Researcher: The target is an Spx/MgsR family RNA polymerase-binding regulatory protein from Pseudomonadota.

Target sequence: MPNVLYGISQCDSVKKARRWLDQREIPYQFHDFRRDGLSLACLQSWLAQQPDLSLLNRKSTTWRQLSAEQQALADNPATLLDVLQQYPTLIKRPVLQTAQRIEVGFSEARYEECFPHAQ

Starting binder: GMSDEEFINTKKKIIKIIKELKRLKRIRRERGLEEDQDLNQEIDDLEIHLDDYQQMVIDYLLSQ

Modeller: Nothing is measured in a lab here: structures and outcomes alike are computed predictions.

Researcher: Is the E34D variant predicted to bind more strongly than the starting design?

Modeller: No, about equally. Binder position 34 lies in a loop, and neither acid makes a steady target contact. The neighbouring E35 is no longer close to the target's E108, but easing that like-charge pairing brings no evident gain. The starting design remains our template.

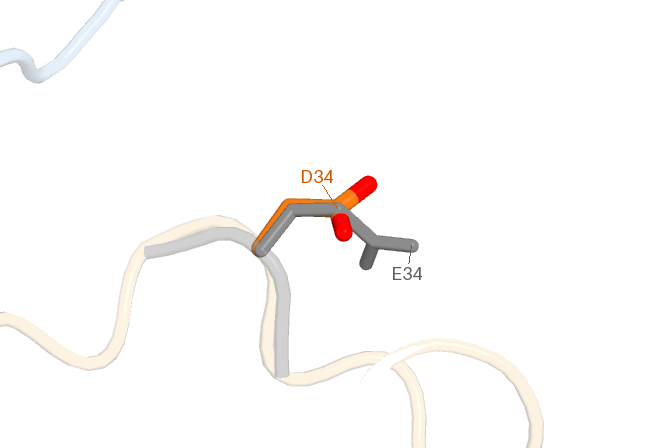
E34D, with no target residue near enough to draw; in close-ups, old side chains are gray, new ones orange and target residues blue. These views use one predicted model apiece and draw its polar contacts as dashes; a bond that most other predictions lack is treated as absent in the text.

Researcher: Would you expect R28Y+E35Y+D44L to help the binder engage the target?

Modeller: No, it should hinder engagement severely, and no reliable binding mode emerges. In the template, R28 in helix 1 forms a salt bridge with the target's D12, loop residue E35 hydrogen-bonds to its S107 and E108, and D44 in helix 2 to its D12 and S13. Leucine's side chain cannot make such bonds, though any of the substitutions could be responsible.

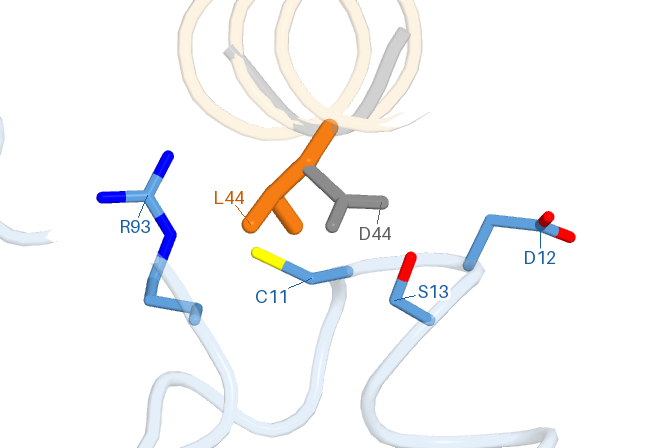
D44L overlaid on the template's pose, beside target C11, D12, S13 and R93.

Researcher: Is predicted binding impaired by I48D?

Modeller: Yes, impaired. I48, in helix 2, rests against the target's I8 and C11. Aspartate still touches I8 and gains a salt bridge with target R34, but loses C11, while binder D38 loses its salt bridge with target K59. The new charge pair apparently cannot make up for a nonpolar fit.

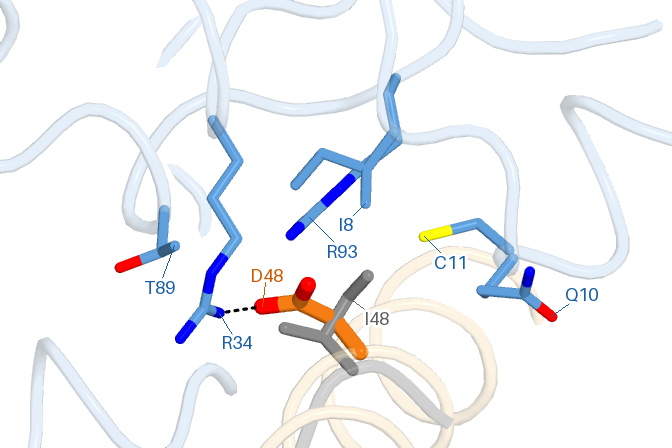
I48D among target I8, Q10, C11 and R34.

Researcher: Would swapping the template for R28F+Q41S+E47Q improve our hit?

Modeller: No, it is a large predicted setback, with no dependable placement on the target. Phenylalanine cannot keep R28's salt bridge. In helix 2, Q41 lies against the target's K92 and bonds to its R93 backbone, which serine may be too short to reach, and E47 bonds to its D12 backbone. Their effects cannot be separated.

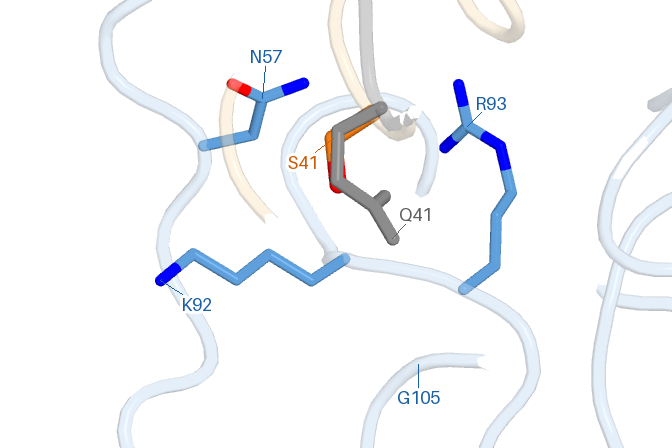
Q41S near target N57, K92, R93 and G105.

Researcher: Is Q41K+I43V+I48T a stronger binder in the predictions?

Modeller: No, far weaker, and its docking is uncertain. Lysine at 41 would bring positive charge near the target's K92 and R93, while threonine at 48 offers its I8 and C11 a smaller, more polar partner. Both are plausible costs. I43, also in helix 2, only grazes target D12.

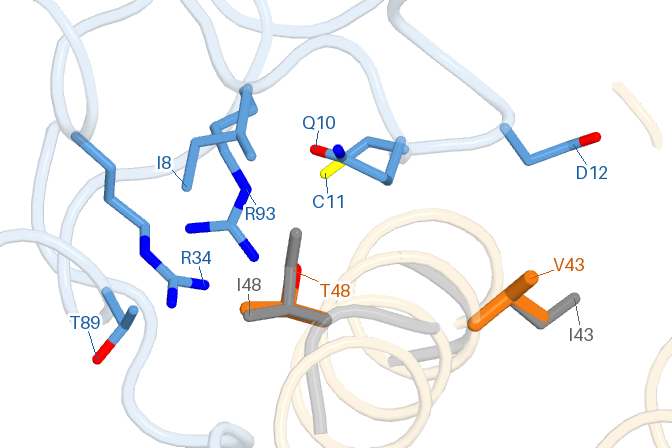
I48T and I43V overlaid on the template's pose, near target I8, C11, D12 and R34.

Researcher: Would you expect R28Y+E35R+D52Y to help engagement?

Modeller: No, it should hinder it greatly, leaving no convincing complex. Tyrosines remove the charges behind two salt bridges, from R28 to target D12 and from D52, in helix 2, to target R34. Arginine at 35 might seem suited to target E108, but E35 bonds to that residue's backbone, and arginine cannot accept a hydrogen bond as an acid does.

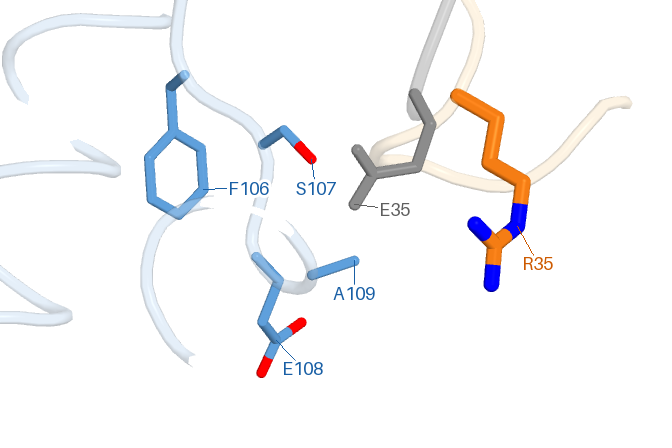
E35R overlaid on the template's pose, beside target F106, S107, E108 and A109.

Researcher: Is predicted binding impaired by Q41D+D44N+H49Q?

Modeller: Not at all; it is enhanced, and this candidate becomes the template. N44 keeps the hydrogen bonds to the target's D12 and S13, removes a negative charge beside D12 and adds a bond to its R93 backbone, as an amide can both donate and accept. Q49, in helix 2, adds a hydrogen bond to target T61, which histidine merely touched. D41 trades the old contacts for one with target N57. The credit belongs to the set.

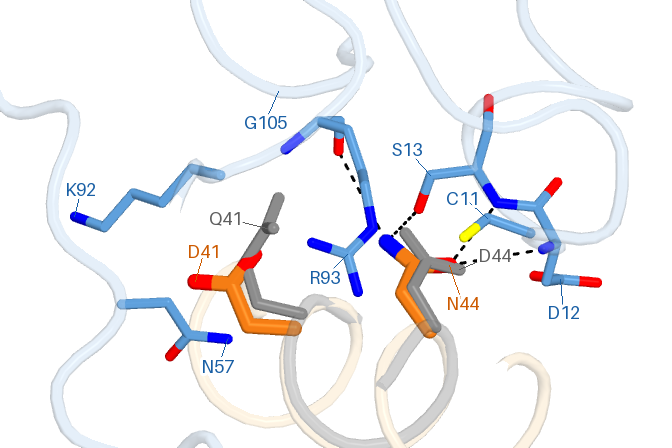
D44N and Q41D among target C11, D12, S13, N57, K92 and R93.

Researcher: Would swapping the template for Q49L be an improvement?

Modeller: No, a predicted setback. Glutamine both touches and hydrogen-bonds to the target's T61, whereas leucine only brushes it. Binder D45 regains some packing against T61, evidently too little to compensate. This suggests that the threonine prefers a polar partner here.

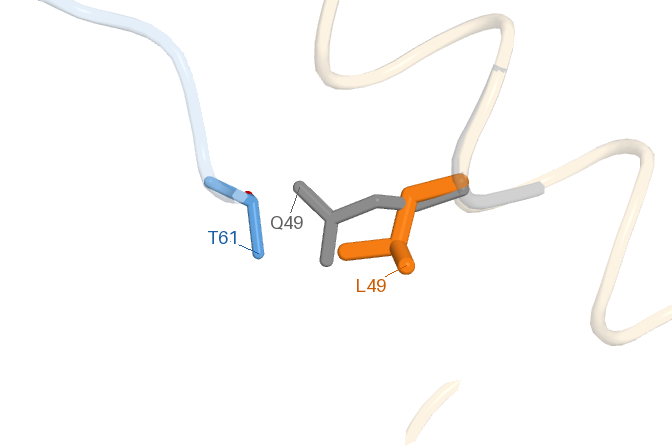
Q49L beside target T61.

Researcher: Is N44R+E47Q+Q49H predicted to be a stronger binder?

Modeller: No, much weaker, without a trustworthy pose. Arginine could in principle pair with target D12, but it is probably too long for the space where N44 bonds to the target backbone. Histidine at 49 lacked the bond to target T61 earlier, and the share due to E47Q is unknown.

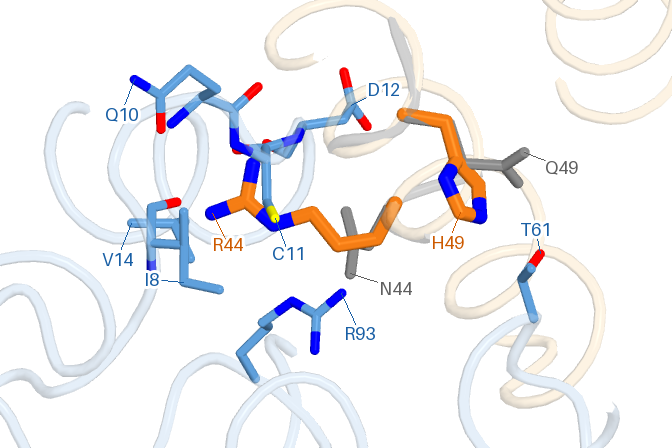
N44R and Q49H overlaid on the template's pose, near target C11, D12, T61 and R93.

Researcher: Would you expect N44D+E47Y+D52L to help engagement?

Modeller: No, it should hinder it. D44 puts negative charge back beside the target's D12 and loses the bond to its R93. Y47 touches D12 without the backbone hydrogen bond, and L52 gives up the salt bridge with target R34. Binder Q37 and Q49 also lose their bonds to target F106 and T61, so the losses are spread widely.

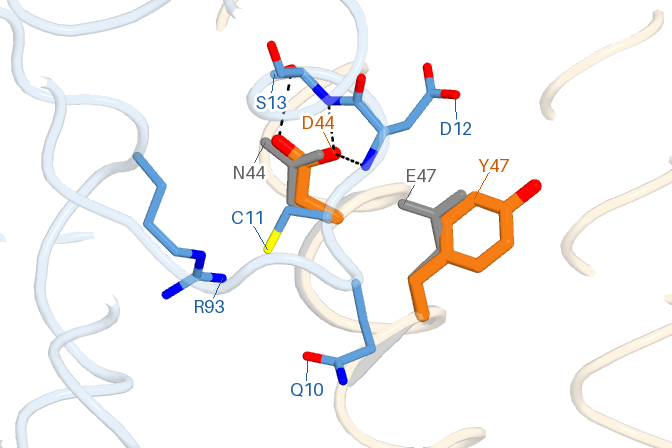
N44D and E47Y near target Q10, C11, D12, S13 and R93.

Researcher: Is predicted binding impaired by D41A+D45H+E47F?

Modeller: Yes, badly, and the binder finds no clear position. D45, in helix 2, hydrogen-bonds to both the backbone and side chain of the target's T61, an arrangement a histidine ring may not reproduce. Alanine offers target N57 less to touch, and phenylalanine cannot keep E47's side-chain hydrogen bonding. Any of these could contribute.

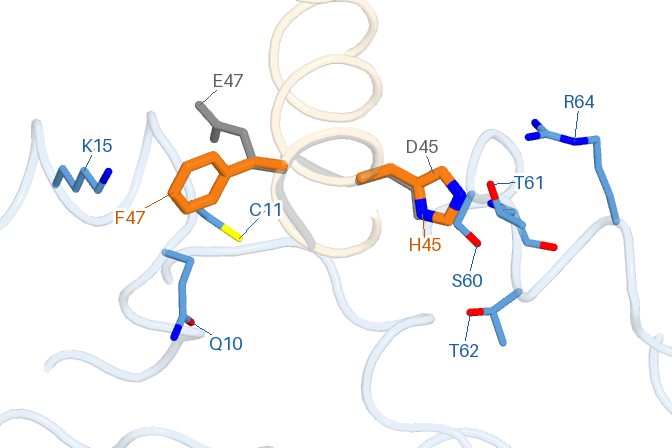
D45H and E47F overlaid on the template's pose, near target Q10, C11, S60 and T61.

Researcher: Would swapping in E35Q+I48V+D51K improve our hit?

Modeller: No, it is a major predicted setback, with the pose unresolved. D51, in helix 2, touches the target's Q10 and pairs with its R34, so lysine would turn attraction into repulsion. Valine offers one carbon less to target I8 and C11, and glutamine removes the charge beside target S107. None is tested alone.

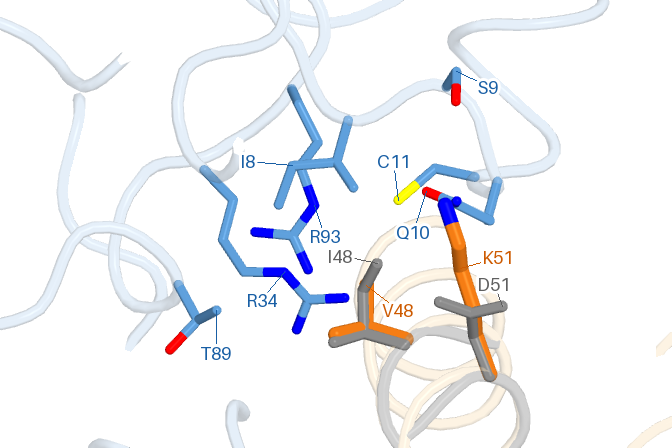
I48V and D51K overlaid on the template's pose, near target I8, Q10, C11 and R34.

Researcher: Is D38Y+E47D+D52L a stronger binder in the predictions?

Modeller: No, far weaker, and no credible docking appears. Two acids that pair with target bases disappear: D38, in helix 2, with K59, and D52 with R34. Position 47 is shortened but keeps its negative charge by target D12. Losing both salt bridges is a reasonable, unproven explanation.

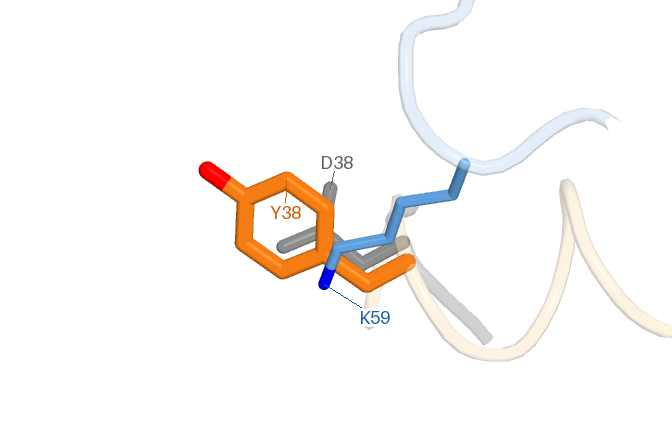
D38Y overlaid on the template's pose, beside target K59.

Researcher: Would you expect E47N to help engagement?

Modeller: Yes, it should help, and it becomes the template. Asparagine keeps the contact with the target's C11 and the hydrogen bond to its D12 backbone, without placing one acid beside another. That relief probably explains the gain, which comes even though binder Q37 loses its bond to target F106.

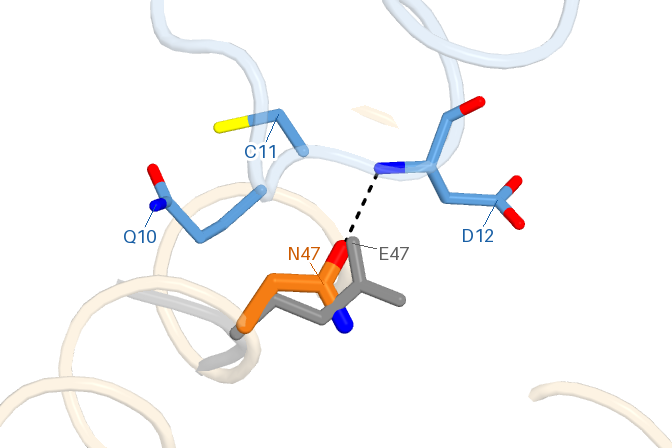
E47N beside target Q10, C11 and D12.

Researcher: Is predicted binding impaired by I48L?

Modeller: Yes, severely, with no reliable pose remaining. Leucine matches isoleucine in size and is similarly nonpolar, but branches one carbon further out. The patch formed by the target's I8 and C11 therefore seems sensitive to shape, although the contacts do not explain why this costs so much.

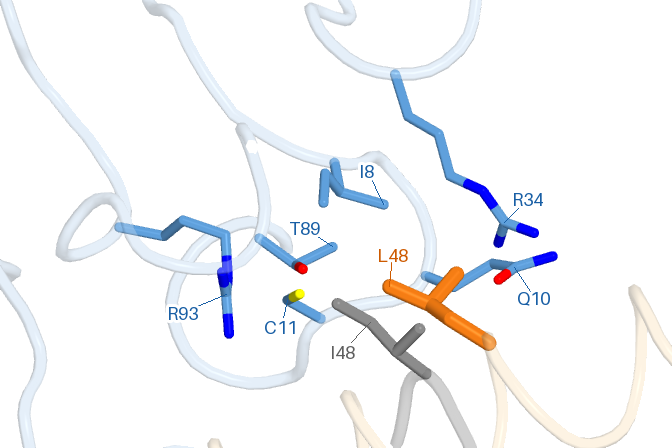
I48L among target I8, Q10, C11 and R34.

Researcher: Would swapping the template for D52L improve our hit?

Modeller: No, it is a large predicted setback. The salt bridge with the target's R34 vanishes, and leucine finds no lasting contact instead. Made alone, this substitution points to the value of that charge pair. The earlier N44D+E47Y+D52L suffered less, so the cost may depend on the surrounding residues.

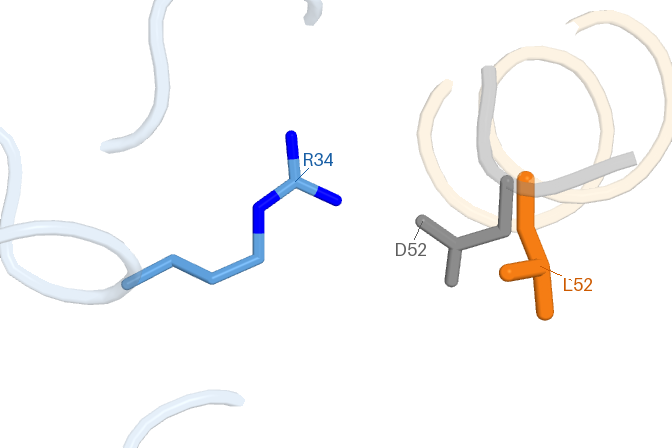
D52L beside target R34.

Researcher: Is E5K+Y53A+S63A predicted to be a stronger binder?

Modeller: Yes, stronger, and it becomes the template. Position 5 is in helix 1, and 53 and 63 are in helix 2. None touches the target steadily before or after, so contacts do not explain the gain. Alanine favors helices and lysine reduces the binder's net negative charge, but a benefit from either is conjecture.

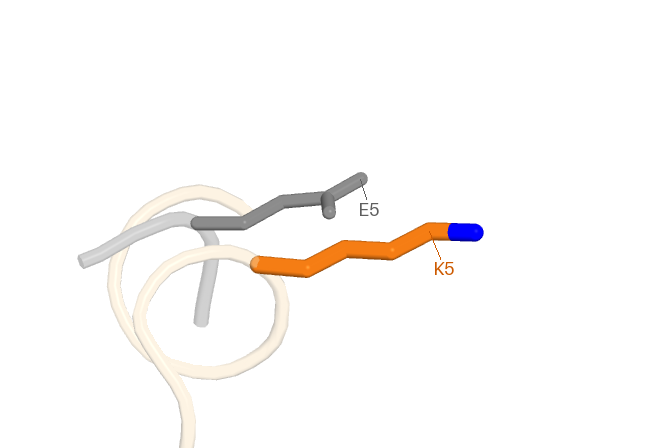
E5K, with no target residue near enough to draw.

Researcher: Would you expect D45E+I48V+D51T to help engagement?

Modeller: No, it should hinder it greatly, and the placement becomes uncertain. Glutamate keeps the charge at 45 but may overshoot the target's T61. Valine trims a side chain that now touches target I8, C11 and R34, and threonine cannot form D51's salt bridge with R34. These modest changes cannot be judged individually.

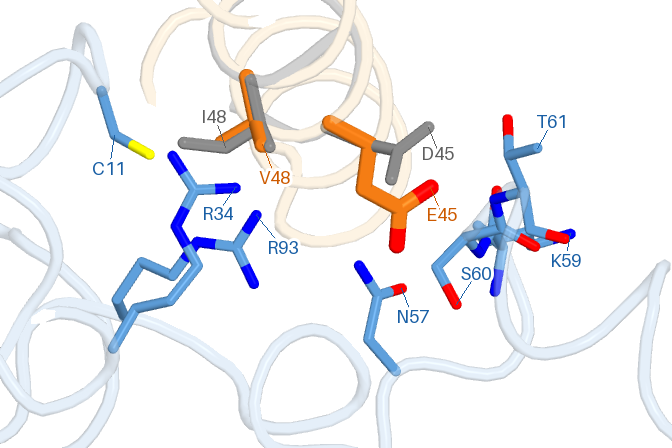
D45E and I48V overlaid on the template's pose, near target C11, R34, S60 and T61.

Researcher: Is predicted binding impaired by Q37S+D41H+Q49H?

Modeller: Yes, heavily, with no well-defined complex. Q37, in helix 2, again bonds to the target's F106 backbone in this template, and serine may fall short. Histidines replace D41, against target N57 and K92, and Q49, bonded to target T61. The rings may fit poorly, but none of these effects is isolated.

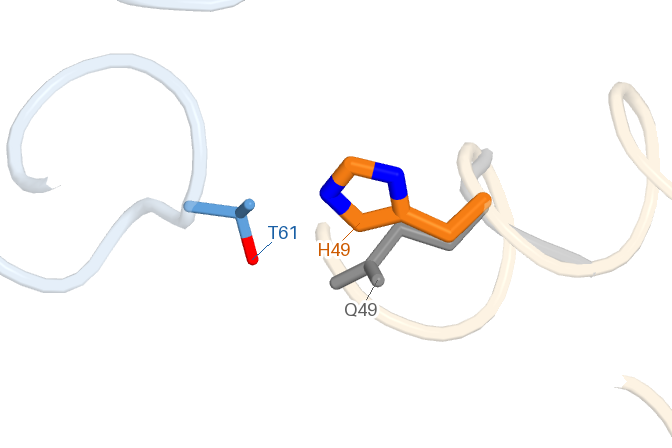
Q49H overlaid on the template's pose, beside target T61.

Researcher: Which design is best overall?

Modeller: The one carrying E5K+Q41D+D44N+E47N+H49Q+Y53A+S63A. Its predicted binding is far better than the starting design's, and its interface is modelled with confidence.

Final binder: GMSDKEFINTKKKIIKIIKELKRLKRIRRERGLEEDQDLNDEINDLNIQLDDAQQMVIDYLLAQ

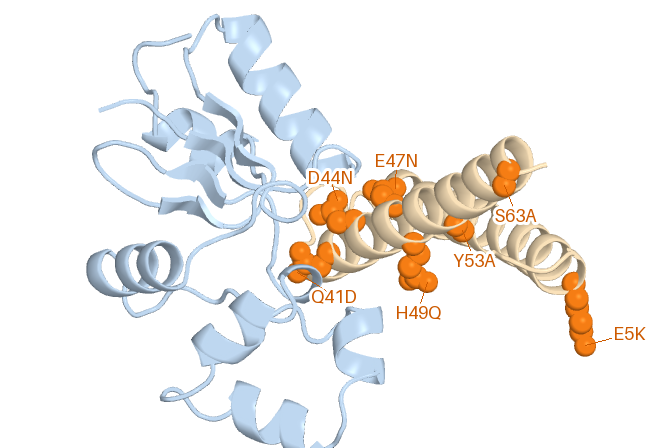
The final complex, with the target pale blue, the binder pale orange and side chains that differ from the start as orange spheres.

Researcher: What does this target want from a binder?

Modeller: The predictions favor a largely polar face on helix 2 around one precisely shaped nonpolar residue, isoleucine 48, against the target's I8 and C11. They favor neutral asparagines at 44 and 47 by the target's D12 and S13, glutamine at 49 for its T61, and an acid at 52 for its R34. Single substitutions support the choices at 47, 48, 49 and 52.

Evidence from combined substitutions also favors keeping binder D45 at target T61, D51 at R34, D38 at K59, D41 at N57 and K92, R28 at D12, and E35 and Q37 along the target's F106 to E108 stretch. The predictions argue against acids at 44 and 47, against replacing hydrogen-bonding or salt-bridging residues with bulky or nonpolar ones, and against assuming that a similar side chain can stand in for I48.